Client: The target is the ribonuclease P protein component from an Actinomycetes bacterium.

Target sequence: MLPRHNRIVEPGDFRQVVRRGDKRVTAHLIVYRCPSELVRVGVIVTAKCGNAVVRNTLRRRTRAITRTLIDGGSLTGDVIFRFRCEGSVPSFIELKSEIDDAVSAWSRP

Starting minibinder: MIEQLSPEARAFLRELSPLFERGELVIFPKDKRGRPVEIDTPEELVAFLLENEEEMLEFLRFLRQ

The predicted pose of the binder on its target:
Amino acid sequence: MLPRHNRIVEPGDFRQVVRRGDKRVTAHLIVYRCPSELVRVGVIVTAKCGNAVVRNTLRRRTRAITRTLIDGGSLTGDVIFRFRCEGSVPSFIELKSEIDDAVSAWSRP
Amino acid sequence: MIEQLSPEARAFLRELSPLFERGELVIFPKDKRGRPVEIDTPEELVAFLLENEEEMLEFLRFLRQ
Repeated sequence: MLPRHNRIVEPGDFRQVVRRGDKRVTAHLIVYRCPSELVRVGVIVTAKCGNAVVRNTLRRRTRAITRTLIDGGSLTGDVIFRFRCEGSVPSFIELKSEIDDAVSAWSRP
Repeated sequence: MIEQLSPEARAFLRELSPLFERGELVIFPKDKRGRPVEIDTPEELVAFLLENEEEMLEFLRFLRQ
């Protein structure tokens, strides 16, 4: 019997826990997906992405894009969008393209 | 009210509250009727957990990664 390492990370290091699996890195995002009968989306936008106005814009755009995909049946399961914001903030077109690409890679059950 | 949540739910609430307060996290679940819900404050998370604890805990465990 081989032990499996499924340790929960310490509570104070929530965002540093990375489980191997359905992870896709784009120019501006890290996208995580887990199959689920429910559809739940989380968006993480750190202070590196800008002030509160910029962060709110990114969250609203991500919500709008994902809602269209959910309504169209292209997005199922649990998805986390973590913004990387490494030097630049994505335009709406870049954000949509990156989300569309990530989601189409996981369209299969 | 928060006392009615499981220990696991309370731990998540404590861990995630600063992220909500700084505007760094928002969660868009659907409730049991399939209606979209937006959670961007600790109080909204509590309210959702009271109605949907088990399903939300599953998502929060995934979010933690």

Consultant: All structures and outcomes here are computed rather than measured, with each effect judged by comparing predicted interfaces.

Client: The first trial is L25S in the binder's first strand. How does it fare?

Consultant: L25 only grazes target V43 and I44. The variant ranks lower than the starting design and has no reliable bound pose. With so little direct contact to lose, the leucine may matter for the binder's own fold.

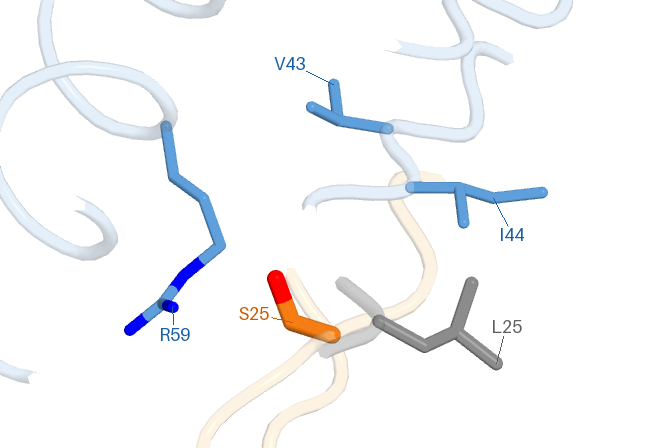
Binder L25S laid onto the starting pose near target V43, I44 and R59, with the old side chain gray, the new one orange and target residues blue. Only one of the repeated predictions is pictured each time, with dashes for its possible hydrogen bonds; the text counts only contacts that most of the models share.

Client: What about F62N, in the binder's third helix?

Consultant: F62 lies against target strand residues Y32, R33, C34, D78, V79 and I80. The mutation gives a poorer predicted binder, whose placement is uncertain. A small, polar asparagine probably cannot cover that broad patch as an aromatic ring does.

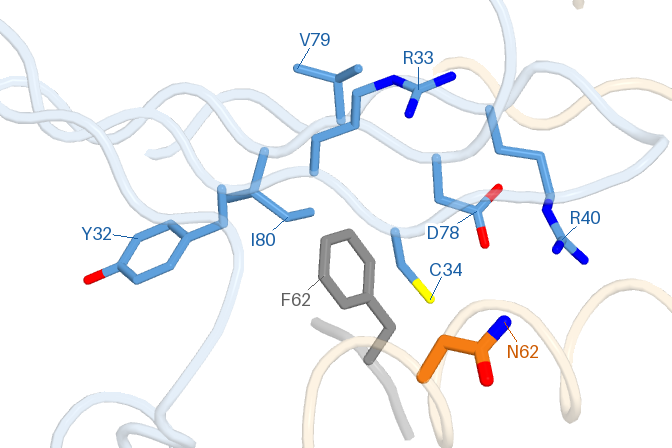
Binder F62N laid onto the starting pose, with target Y32, C34 and I80.

Client: And F28S, back in the first strand?

Consultant: F28 makes a backbone hydrogen bond with target V41 and contacts V41, V43 and R63. Serine underperforms in silico, and no dependable pose emerges. It could still supply the backbone bond, so lost side-chain packing is the likelier cause.

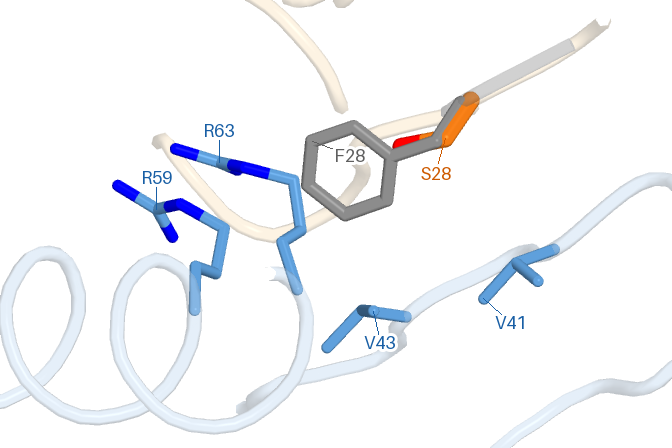
Binder F28S beside target V41, V43, R59 and R63.

Client: What does F59K do in the third helix?

Consultant: F59 rests on target R40, V41, D78 and I80. This variant ranks worse, with no trustworthy pose. Lysine might pair with target D78, but it removes the ring and brings positive charge near target R40, plausibly a poor trade.

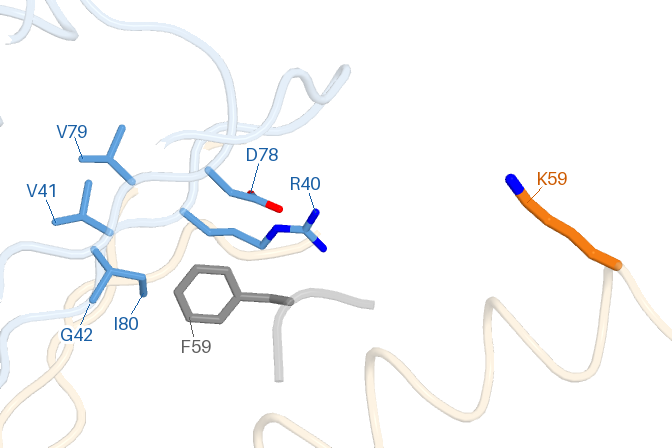
Binder F59K overlaid on the starting pose, with target R40, V41, D78 and I80.

Client: How about the charge reversal E15K, in the first helix?

Consultant: E15 has no consistent contact with the target. The design ranks lower and cannot be placed with confidence. The contacts do not explain this, though a changed charge could affect the binder's fold.

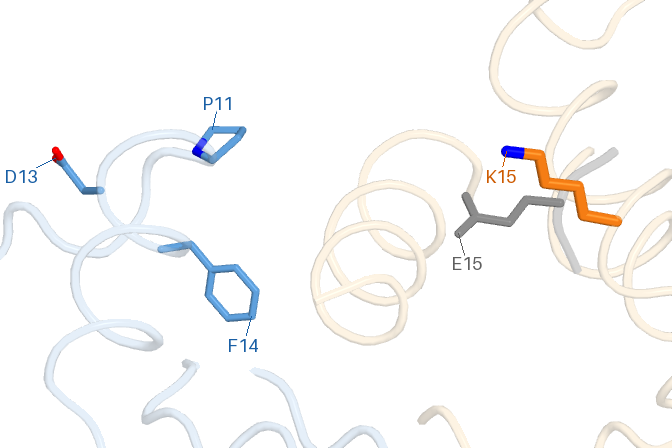
Binder E15K with target P11, D13 and F14.

Client: What happens with a larger ring, F59W?

Consultant: The phenylalanine again starts against target R40, V41, D78 and I80. Tryptophan makes a poorer predicted binder, without a settled pose. Being aromatic is apparently not enough, and the larger ring may not fit.

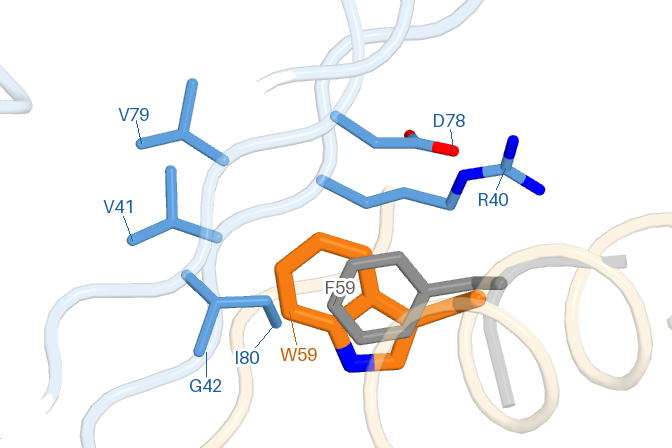
Binder F59W overlaid on the starting pose, among target R40, G42, D78 and I80.

Client: And L63A, further along that helix?

Consultant: L63 touches target I44 and I80. Alanine ranks worse, leaving the pose uncertain. Its methyl group is probably too short to reach those hydrophobic side chains.

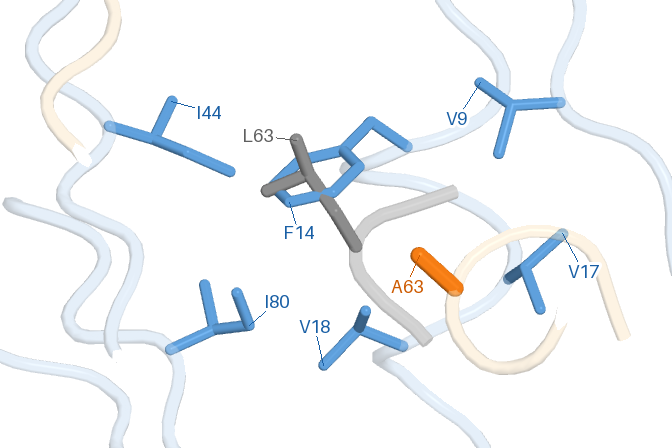
Binder L63A near target F14, V18, I44 and I80.

Client: What comes of V26L, in the first strand?

Consultant: V26 pairs its backbone with target V43 and sits against V43 and R59. Leucine ranks higher, so this design becomes the parent, the base for further mutations. It keeps those contacts and reaches target R63, suggesting that the longer side chain packs along the arginine's hydrocarbon stem.

Elsewhere, binder F28, K30 and P36 gain contact with target T66, V39 and I70, respectively. Binder G23 loses its hydrogen bond to target R59, while binder F28 and F59 part from target V43 and I80.

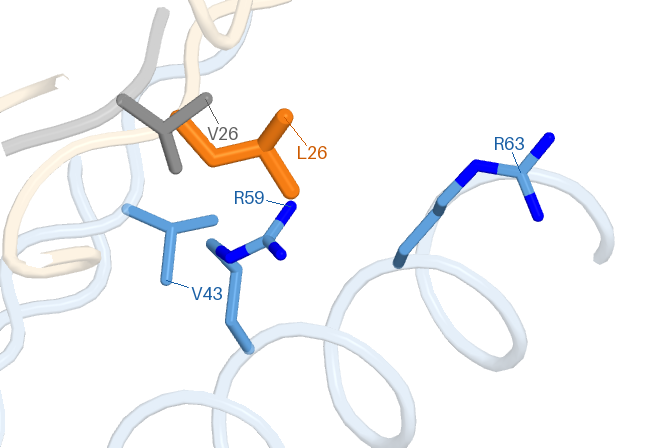
Binder V26L beside target V43, R59 and R63.

Client: How does G23P do, in the loop before that strand?

Consultant: In the parent, G23 just brushes target V45, R55 and R59. Proline ranks far lower and yields no reliable pose. The loop may need a backbone shape that glycine allows and proline's ring forbids.

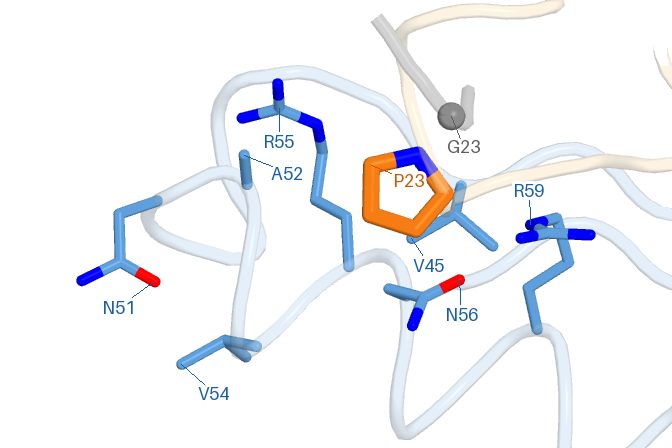
Binder G23P laid onto the parent's pose, near target V45, R55 and R59.

Client: And E24R, next door?

Consultant: E24 leans on target V45 and shares a backbone hydrogen bond with it. The variant is a much poorer predicted binder, with its placement unresolved. Extra positive charge near an arginine-rich surface might unsettle this particular parent, but the contacts give no clear reason.

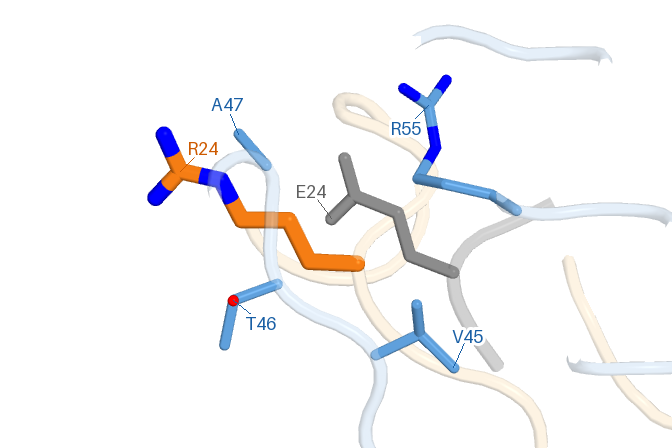
Binder E24R with target V45, T46, A47 and R55.

Client: What about F59P?

Consultant: Here F59 contacts target R40, V41 and D78. Proline underperforms heavily in silico, with no dependable pose. It removes the aromatic surface and, lacking a backbone amide hydrogen, probably distorts the helix too.

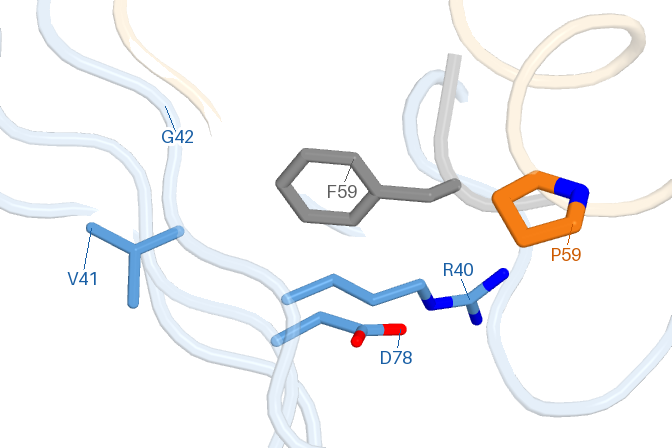
Binder F59P beside target R40, V41, G42 and D78.

Client: And F59Y?

Consultant: The ring being replaced has those same neighbours, target R40, V41 and D78. Tyrosine ranks far worse, and its pose is uncertain. Only a hydroxyl is added, which suggests the site lacks room or a hydrogen-bond partner for it.

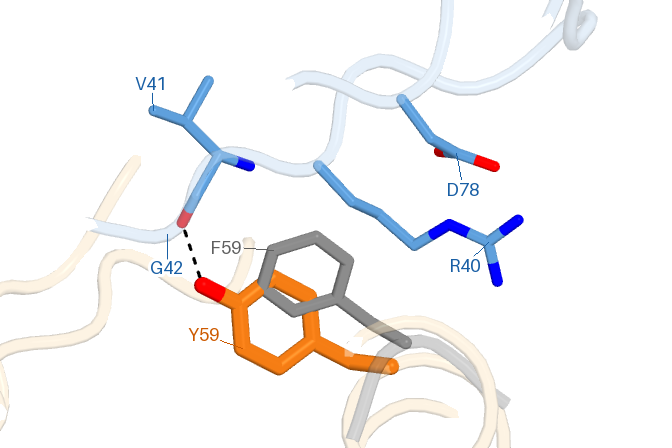
Binder F59Y among target R40, V41, G42 and D78.

Client: What does P29V do in the first strand?

Consultant: P29 has only glancing contact with target R40. Valine ranks far higher and joins V26L in the parent. V29 now packs against target R40, and binder K30 gains a backbone hydrogen bond with target V39. Binder F62 picks up target Y32 and R33, although binder L26 and P36 lose their packing with target V43 and I70.

Valine suits strands, whereas proline tends to interrupt them, so the likely benefit is a more regular strand that pairs further along the target's sheet.

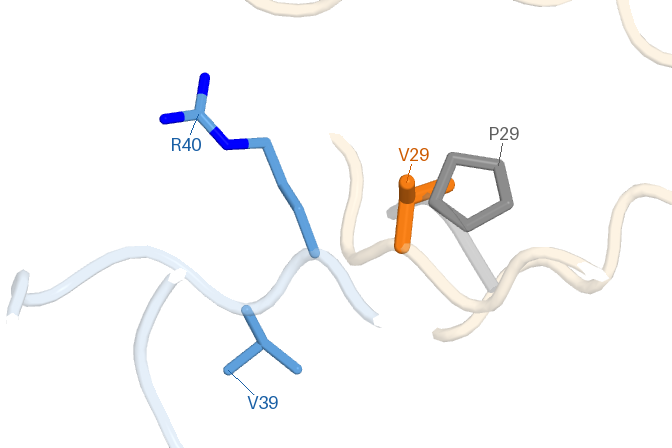
Binder P29V next to target V39 and R40.

Client: How does E24R fare on this parent?

Consultant: E24 now touches target V45 and T46, with its backbone bond to V45 intact. This time the variant ranks about level, so E24 stays. Arginine keeps those contacts, adds a hydrogen bond to the backbone of target V45 and reaches target R55. Perhaps the extended strand pairing lets this parent absorb a mutation that the earlier one cannot.

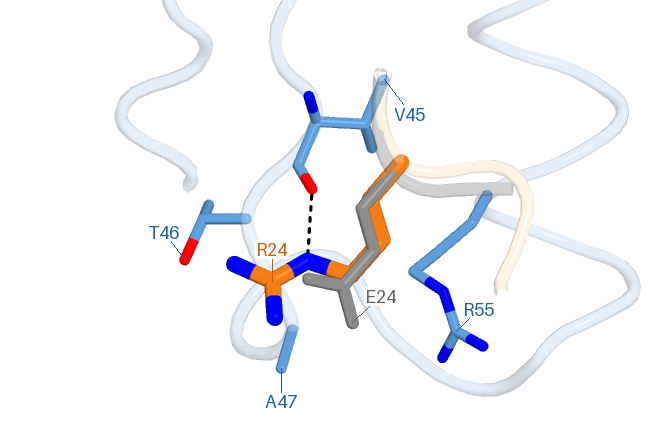
Binder E24R in the V29 parent, beside target V45, T46, A47 and R55.

Client: What about R64M, in the third helix?

Consultant: R64 makes no lasting contact with the target. The ranking is essentially unchanged, and the parent is kept. Methionine finds no steady partner either, so this side chain seems to matter little to the interface.

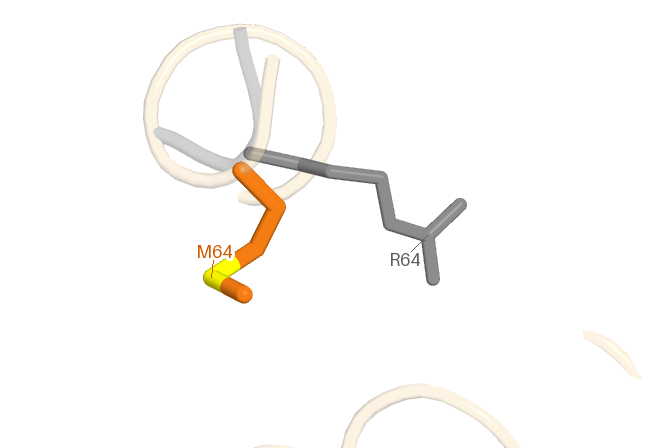
Binder R64M, with no target residue close enough to draw.

Client: And F59I?

Consultant: In this parent, F59 covers target R40, V41, G42 and D78. Isoleucine gives a far poorer predicted binder. It retains target R40 and V41 but loses G42 and D78, and new contacts from binder F28 to target R67 and binder Q65 to target V18 do not compensate. Taken with the other replacements here, this suggests a need for phenylalanine's flat, nonpolar shape and particular size.

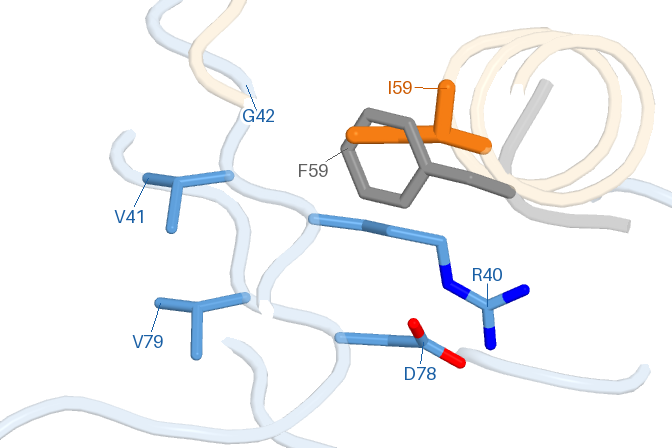
Binder F59I with target R40, V41, G42, D78 and V79.

Client: What happens with L26T?

Consultant: L26 bonds through its backbone to target V43 and lies against target R59 and R63. Threonine ranks lower. It keeps the backbone bond but trades the packing for a hydrogen bond to target R59. Binder F28 shifts from target T66 and I70 to V43, and binder E38 loses its salt bridge to target R67, while binder E55 and F59 gain target L38 and I80. Like valine, threonine is short and branches near the backbone, so leucine's reach is probably its advantage.

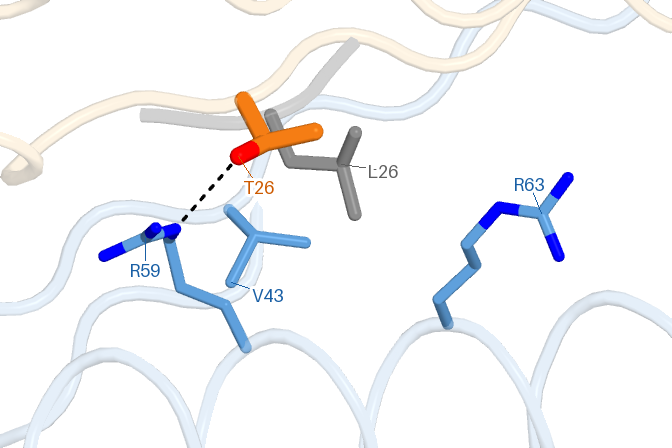
Binder L26T beside target V43, R59 and R63.

Client: How about A47R, in the binder's second helix?

Consultant: Binder A47 has no regular partner on the target. The variant performs about the same in silico and is not carried forward. Arginine also makes no steady contact, and a new touch between binder E55 and target L38 brings no evident benefit.

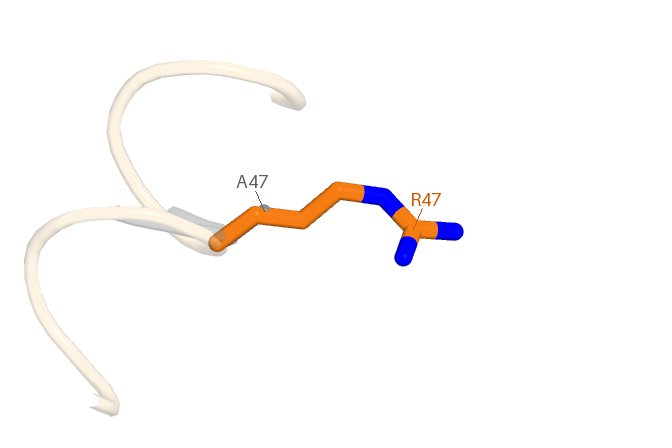
Binder A47R, with no target residue near enough to show.

Client: Which design is best overall?

Consultant: The one carrying V26L and P29V. It ranks far higher than the start and has a confidently predicted interface.

Final sequence: MIEQLSPEARAFLRELSPLFERGELLIFVKDKRGRPVEIDTPEELVAFLLENEEEMLEFLRFLRQ

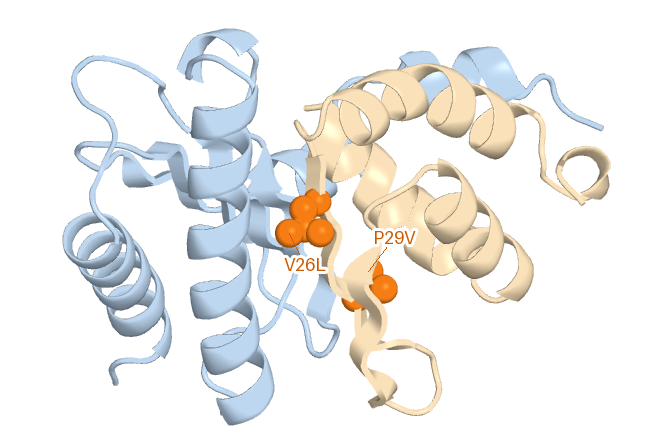
The whole final complex, with the target pale blue, the binder pale orange and the changed side chains, L26 and V29, as orange spheres.

Client: So what does this target want from a binder?

Consultant: The predictions favor a strand that extends the target's sheet, with the backbones of binder E24, L26, F28 and K30 bonded to target V45, V43, V41 and V39. Along it, they favor leucine at 26 against target R59 and R63, phenylalanine at 28 between target V41 and the neighbouring helix, and strand-friendly valine at 29.

They also favor a hydrophobic face on the binder's third helix: F59 over target R40 to G42, F62 across the patch around target Y32 and I80, and L63 against target I44 and I80. Binder E38, D40 and E58 form modelled salt bridges with target arginines, though no trial tests their contribution.

The changes to avoid, on these predictions, are proline at binder positions 23, 29 or 59, small or polar replacements for L25, L26, F28, F62 or L63, and even close relatives of phenylalanine at 59. Added positive charge calls for care: it is tolerated at binder position 47, disfavored at 15 in the starting design, and dependent on the parent at 24.